The target is a PadR family transcriptional regulator from a Clostridiaceae bacterium.

Target sequence: MYDTLVTLKRGLTEILALRLLLEGDQYGYQFVRLIRERSEGKVSLTEGALYTTLYRLEAAGHVTSEDTLVGLKRRRRYYKISDQGRQYAADEIKKYERLSEGVMAVLHYKPKSKSAK

Starting nanobody, numbered sequentially along the chain: QVQLVESGGGLVQPGGRLRLSCAASGFTFSSAVMQWYRQSPGTERELVAAIGPSGGWTDYGDSVKGRFTISRDNAKTTVYLEMNSLKPEDTATYYCSANEDDAEYWGRGTQVTVSS

Modelled complex:
């Protein structure tokens, strides 16, 4: 099952994950729940999309992770933003905010209708 | 051309065990995060387990509480779910899922029924 909307949201997943990490360290399961809750269900991402995004951020040095044991055989992955990652997050969020502003300007543009006068 | 084919589902008694397999093709398996999800009628799909591309990390849903184990064999492009101490509430359709870069793929699912 391939969702075109998921493709359009890829940069969004990164920005949202980084924003949550700026607030503090997170376990993987918290990202999907918090994004859904804070967006009032308007943004819904799979855990797989989130894990892939976090893997890339870790490979780029923006995020670090460690596993913690929960019970005898279960591990949960714990994520922290690095100092480099904080700067990256600030820059990327700013870019998205500017992009979002531009998109809304196009969507709300009011063409002039004065040629009848 | 992407295929994820689940197998190993079936009917099992409470306390029993099953091993699910998901044979993958059409993408770079060793670069993908692999997952198992499950869904019962009238419920939302929930994460059961996830495993990183090299198998170096795993994560599990709370509902499986150390009873299930995800693993992968990159040479065979196959991901597994070992299911132990099965309960009636584990009854669901189990789906294999893969995330490769920005692409997300889903299998058609395999039914697991736990009934006395």
């Amino acid at each position: 099952m391939y969702d075109t909307l998921v493709t359009l949201k890829r940069g969004l997943t990164e920005i949202l994950a980084l924003r949550l990490l700026l607030e503090g360290d997170q376990y993987g399961y918290q990202f999907v729940r918090l994004i859904r809750e804070r967006s009032e269900g308007k943004v819904s991402l799979t855990e797989g999309a989130l894990y892939t995004t976090l893997y890339r951020l870790e490979a780029a040095g923006h995020v670090t992770s460690e596993d913690t044991l929960v019970g005898l055989k279960r591990r949960r992955r714990y994520y922290k933003i690095s100092d480099q990652g904080r700067q990256y997050a600030a820059d990327e969020i700013k870019k998205y905010e500017r992009l979002s502003e531009g998109v809304m300007a196009v969507l709300h543009y009011k063409p002039k209708s004065k040629s009848a006068k | 051309q992407v295929q994820l084919v689940e197998s190993g589902g079936g009917l099992v008694q409470p306390g029993g065990r099953l091993r699910l397999s998901c044979a993958a093709s059409g993408f770079t398996f060793s670069s993908a995060v692999m997952q198992w999800y499950r869904q019962s009628p009238g419920t939302e799909r929930e994460l059961v387990a996830a495993i990183g591309p090299s198998g170096g990390w795993t994560d599990y849903g709370d509902s499986v509480k150390g009873r299930f184990t995800i693993s992968r064999d990159n040479a065979k492009t196959t991901v597994y779910l070992e299911m132990n101490s099965l309960k009636p509430e584990d009854t669901a359709t189990y789906y294999c899922s893969a995330n490769e870069d920005d692409a997300e793929y889903w299998g058609r699912g395999t039914q697991v029924t736990v009934s006395s």

All structures and effects described here are model predictions, and none has been tested in the laboratory.

## Position 104

In the binder's CDR3, Glu104 lies against the target's Thr46 and hydrogen bonds to it. What happens with E104M? The predicted effect is strongly negative, so the starting design remains the reference. The model finds no reliable binding arrangement. Methionine has similar reach but no carboxylate, which suggests that the hydrogen bond matters.

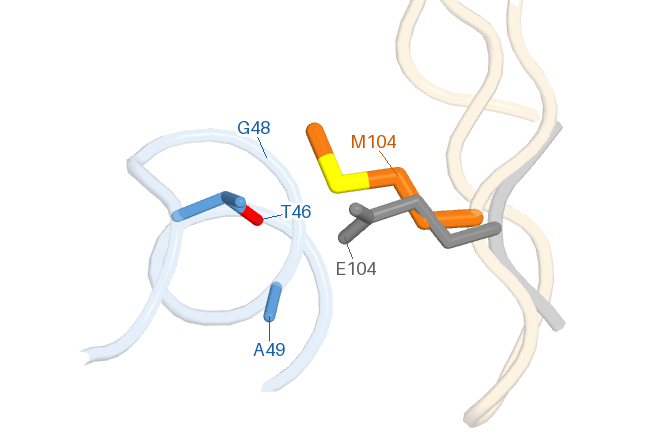
E104M near the target's Thr46, Gly48 and Ala49, with the old side chain gray, the new one orange and target residues blue. These views use one predicted model apiece and draw its polar contacts as dashes; the text goes by what most predictions agree on, which may be fewer bonds.

## Position 99

Asn99, also in CDR3, rests on the target's Gly48. Can N99I put a hydrophobic side chain there? This step has a large negative predicted effect, and the binder's placement becomes uncertain. Glycine leaves the target's backbone exposed, and a branched, nonpolar group may fit it less well than a small amide.

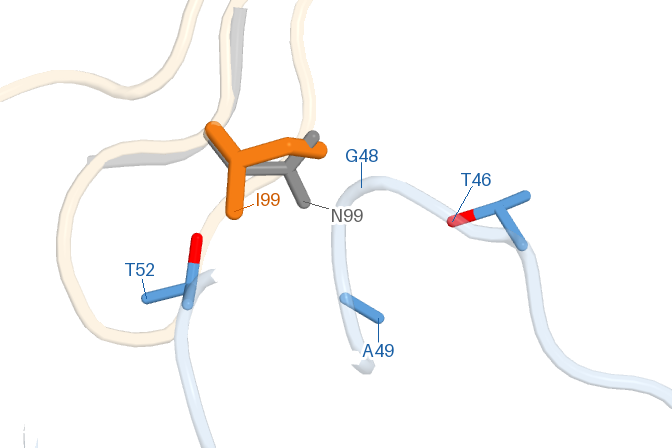
N99I beside the target's Thr46, Gly48, Ala49 and Thr52.

## Position 57

The binder's Trp57, in CDR2, packs against the target's Tyr51 and Arg77. How does W57K fare? The prediction is sharply negative, with no dependable model of the complex. Lysine gives up the broad ring and brings a positive charge near an arginine, and either could be costly.

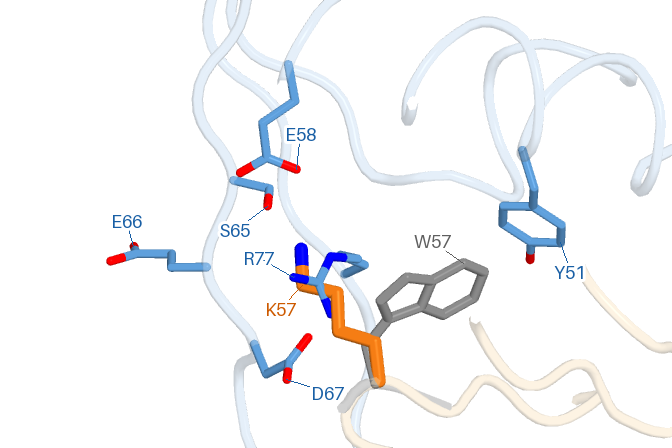
W57K among the target's Tyr51, Glu58 and Arg77.

## Position 58

Next door, the binder's Thr58 only grazes the target's Arg75. Does T58S, which removes a methyl group, make a difference? The predicted effect is neutral, and the change is not kept. Serine brushes the target's Arg75, Arg76 and Arg77, while the binder's Leu47 loses contact with the target's Tyr51. The methyl seems to contribute little.

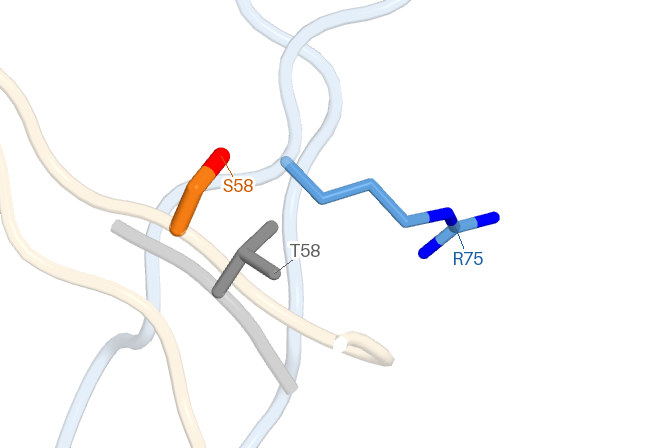
T58S next to the target's Arg75.

## Position 101

Asp101 in CDR3 has only glancing contact with the target's Thr52 and Arg56. What does removing its charge with D101N do? The prediction is essentially unchanged, and the reference keeps aspartate. Asparagine skims the same residues, so the charge apparently does little in this design.

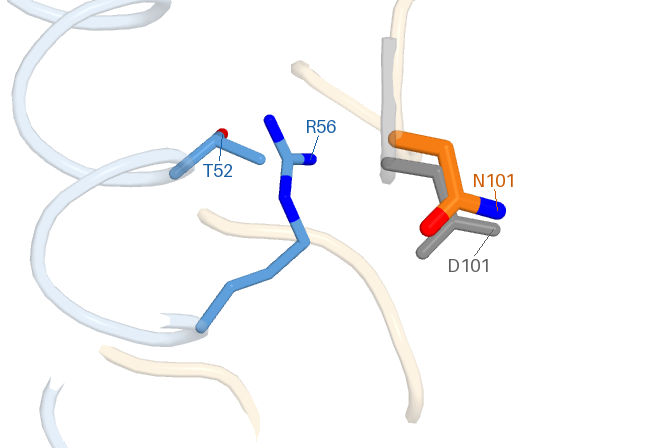
D101N near the target's Thr52 and Arg56.

## Position 102

The binder's Asp102 lies against the target's Arg10 and forms salt bridges with Arg10 and Arg56. What comes of trading these for a ring with D102Y? The predicted effect is strongly positive, and this design becomes the reference.

Tyrosine packs against the target's Lys9, Arg10, Ala49, Thr52 and Thr53, and hydrogen bonds to Thr53, including its backbone. Elsewhere, the binder's Gln35 bonds to the backbone of the target's Gly48, and the binder's Asn99 to the target's Thr52. Framework Lys65 meets the target's Arg74, while framework Tyr37 loses its bonds to the target's backbone. The likely gain is a ring that covers the carbon-rich parts of these helical residues while its hydroxyl finds a polar partner.

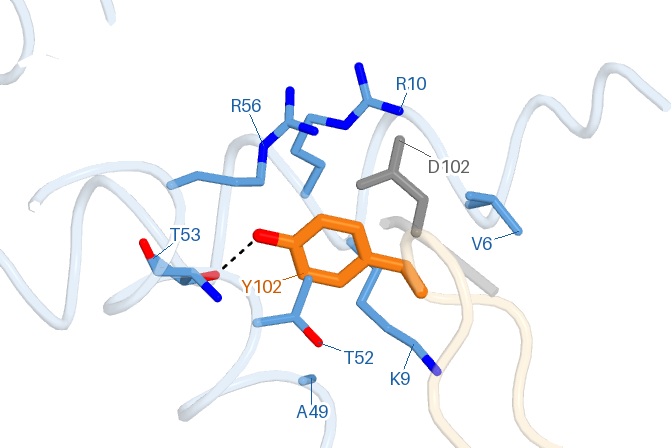
D102Y among the target's Lys9, Arg10, Ala49, Thr52, Thr53 and Arg56.

## Position 104 again

The binder's Glu104 still touches and bonds to the target's Thr46. Histidine can also form hydrogen bonds, so can E104H stand in? The effect comes out strongly negative in the prediction, and no convincing pose emerges. Taken with methionine, this suggests that the site prefers a carboxylate to polarity in general.

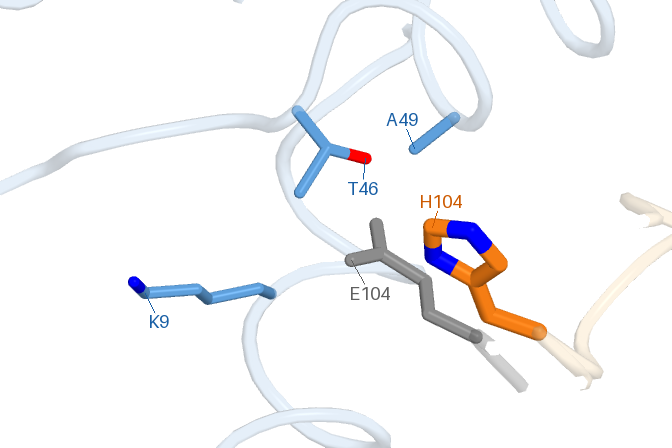
E104H near the target's Lys9, Thr46 and Ala49.

## Position 101 again

In the present reference, the binder's Asp101 makes salt bridges with the target's Arg10 and Arg56. What does D101M do here? Its predicted effect is heavily negative, and the model cannot place the binder with confidence. Aspartate appears to have inherited its neighbor's old pairing with the arginines, which methionine cannot supply. Asparagine was tolerated before that pairing existed.

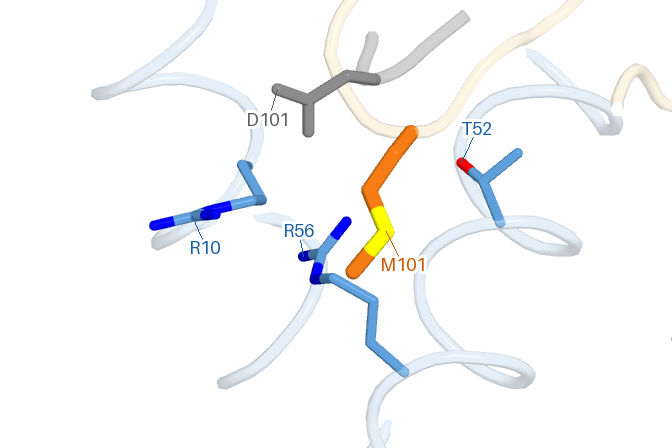
D101M beside the target's Arg10, Thr52 and Arg56.

## Positions 57, 102 and 104

This step combines W57F, Y102H and E104I. The binder's Trp57 contacts the target's Tyr51 and Arg77, its Tyr102 sits between the target's Arg10 and Thr53, and its Glu104 bonds to the target's Thr46. Can smaller rings and an isoleucine do those jobs? Together they have a large negative predicted effect and leave the pose unresolved. Losing the carboxylate might be enough, judging by earlier steps, but the blame cannot be divided.

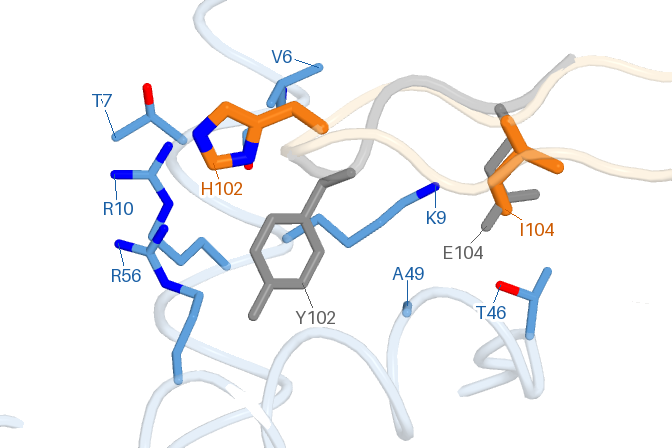
Y102H and E104I near the target's Lys9, Arg10, Thr46 and Ala49.

## Position 57 again

Is hydrophobic character enough where the binder's Trp57 meets the target's Tyr51 and Arg77? W57I puts this to the test, and the predicted effect is strongly negative. Isoleucine still reaches the target's Arg77 but no longer touches Tyr51. As with lysine, the missing ingredient is probably a wide, flat surface that spans both.

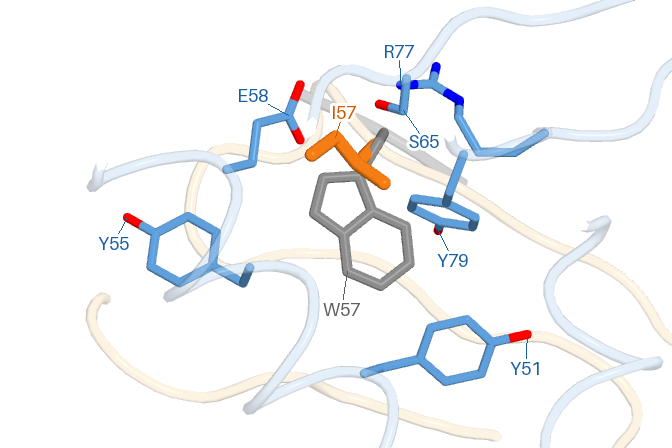
W57I near the target's Tyr51, Tyr55 and Arg77.

## Positions 33, 35 and 102

In CDR1, Val33 rests on the target's Tyr51 and Thr52, and Gln35 bonds to the backbone of the target's Gly48. In CDR3, Tyr102 bonds to the target's Thr53. What follows from V33S, Q35N and Y102I together? The prediction is steeply negative, without a trustworthy pose. Serine offers less packing, asparagine less reach and isoleucine no hydroxyl, and any of these could be responsible.

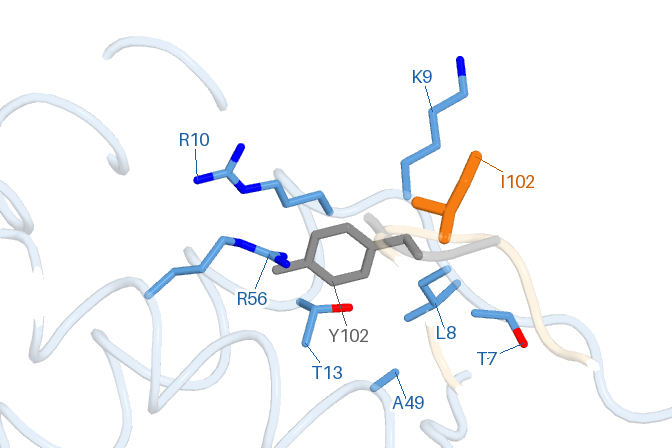
Y102I near the target's Lys9, Arg10, Ala49 and Arg56.

## Position 52

The binder's Gly52, in CDR2, makes no lasting contact with the target. What does adding a side chain with G52V do? The predicted effect is positive, and the reference now carries this change too. Valine packs on the target's Tyr55, probably filling space that glycine left empty. The binder's Trp57 also gains a hydrogen bond to the target's Glu58 and contact with its Tyr79, to which the binder's Asp59 now bonds. The whole loop seems to settle more closely.

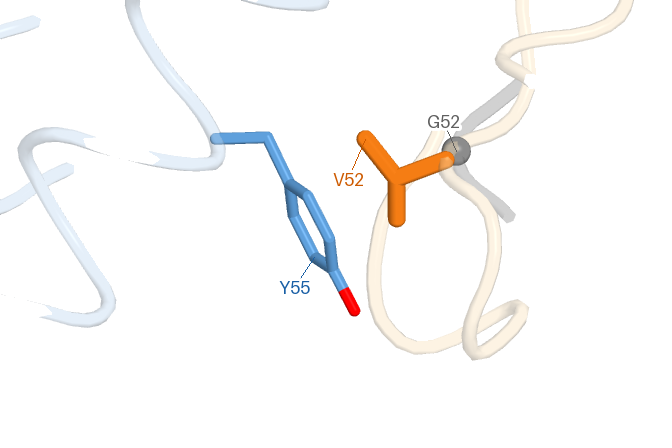
G52V beside the target's Tyr55.

## Positions 59, 99 and 101

The binder's Asp59 bonds to the target's Tyr51 and Tyr79 and lies against its Arg77. The binder's Asn99 bonds to the target's Thr52, and Asp101 pairs with the target's Arg56. Can other polar residues serve, through D59H, N99Q and D101T? A strongly negative effect is predicted, with no well-defined complex. The set removes acids from beside arginines and lengthens an amide, so charge and fit may both suffer, though no single change can be blamed.

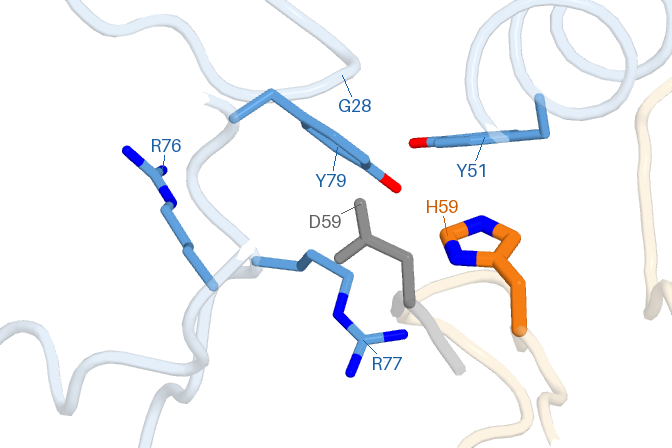
D59H near the target's Tyr51, Arg76, Arg77 and Tyr79.

## Positions 54, 103 and 104

The binder's Ser54, in CDR2, just brushes the target's Tyr55. Its Ala103 has no stable contact, and its Glu104 bonds to the target's Thr46. How do S54D, A103N and E104D fare together? Their predicted effect is positive, and all three enter the reference.

Asp54 packs on the target's Tyr55 and hydrogen bonds to it, Asn103 grazes the target's Val6, and the shorter Asp104 keeps its hold on the target's Thr46. The binder's Tyr102 picks up contact with the target's Lys9, while framework Tyr60 leaves the target's Arg75. The bond to Tyr55 is a plausible source of the gain, but this step does not isolate it.

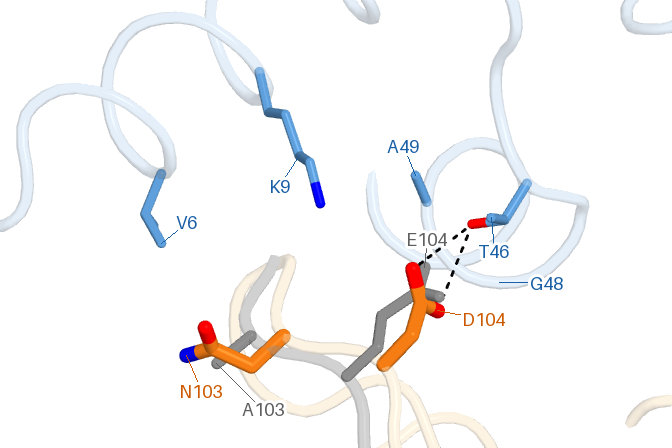
E104D and A103N near the target's Val6, Lys9 and Thr46.

## Position 102 again

The binder's Tyr102 covers the target's Lys9, Arg10, Ala49 and Thr52 and bonds to its Thr53. Is a hydroxyl without the ring, as in Y102T, sufficient? Here the predicted effect is negative. Threonine still touches the target's Lys9 and Arg10 but loses the rest, presumably because it is too short to reach across.

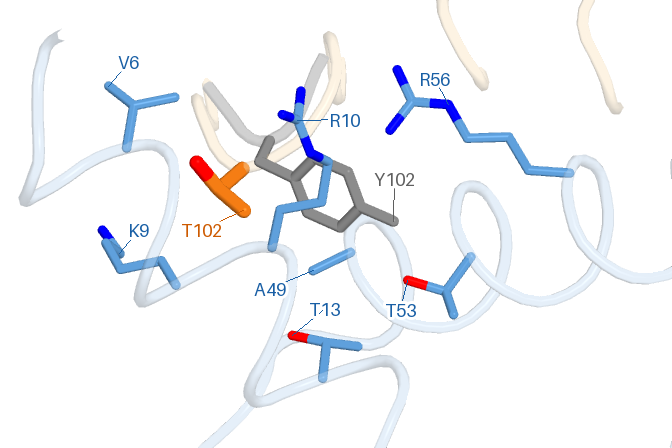
Y102T among the target's Lys9, Arg10, Ala49 and Thr53.

## Positions 54, 102 and 104

D54S, Y102D and D104E restore starting residues where the reference holds the target's Tyr55, Thr53 and Thr46, respectively. How do they perform alongside the binder's Val52 and Asn103? The combined prediction is strongly negative. Ser54 hardly reaches the target's Tyr55, Asp102 contacts only the target's Arg10, through packing and a salt bridge, and Glu104 still bonds to the target's Thr46. The binder's Gln35 and Asp59 also lose their bonds to the target's Gly48 and Tyr79, respectively. Earlier single changes point to the missing tyrosine as a likely major cause.

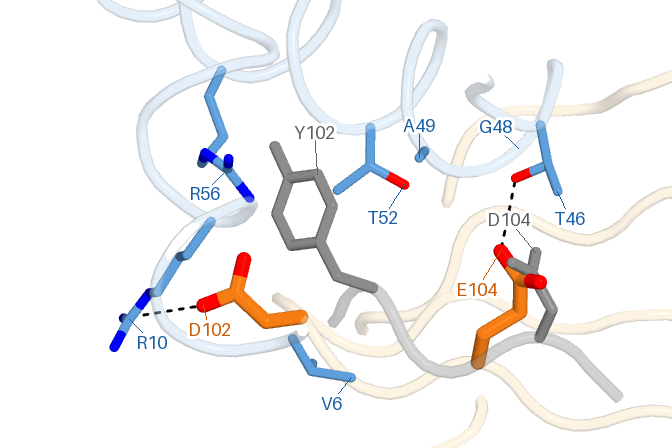
Y102D and D104E near the target's Arg10, Thr46, Ala49 and Arg56.

## Position 103

The binder's Asn103 makes only light contact with the target's Val6. What happens with N103P? The predicted effect is large and negative, so asparagine stays. Proline skims the target's Val6 and Arg10, but the binder's neighboring Tyr102 loses its packing on the target's Thr52 and a hydrogen bond to Thr53. Despite some new contacts elsewhere in CDR3, proline's constrained backbone probably pulls the tyrosine out of place.

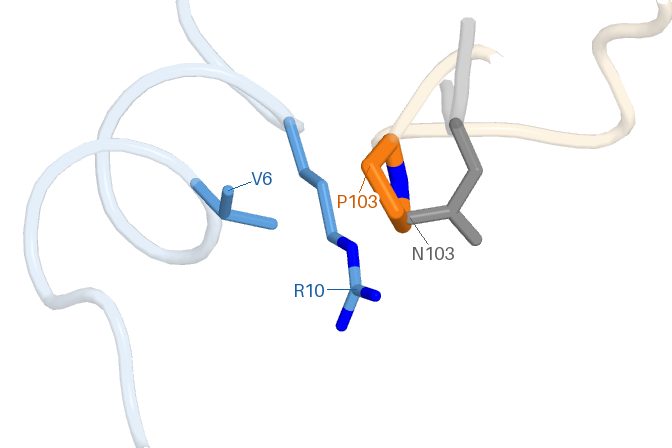
N103P near the target's Val6 and Arg10.

## What this target favors

The best design carries G52V, S54D, D102Y, A103N and E104D. Its modelled interface is confident, and the predicted effect relative to the start is strongly positive.

Final sequence: QVQLVESGGGLVQPGGRLRLSCAASGFTFSSAVMQWYRQSPGTERELVAAIVPDGGWTDYGDSVKGRFTISRDNAKTTVYLEMNSLKPEDTATYYCSANEDYNDYWGRGTQVTVSS

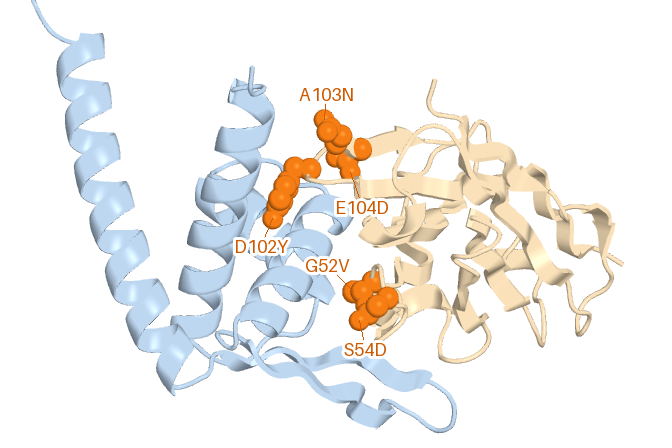
The final complex, with the target pale blue, the binder pale orange and side chains that differ from the start as orange spheres.

The predictions favor large aromatic residues in both CDR2 and CDR3: Trp57 across the target's Tyr51 and Arg77, and Tyr102 reaching from the target's Lys9 and Arg10 to its Thr53. Beside the target's Tyr55, they favor a compact hydrophobic residue at binder position 52 and, less certainly, aspartate at 54.

Around these, the favored binder has an acid at 104 for the target's Thr46, Asn99 for the target's Gly48 and Thr52, and, once Tyr102 is present, Asp101 for the target's Arg56. The binder's Val33, Gln35 and Asp59 also make contacts, though they are varied only in groups.

The predictions argue against shrinking either aromatic, putting hydrophobic residues at binder positions 99, 101 or 104, and placing proline at 103. Even on this arginine-rich surface, they prefer a well-fitted ring to a salt bridge at position 102.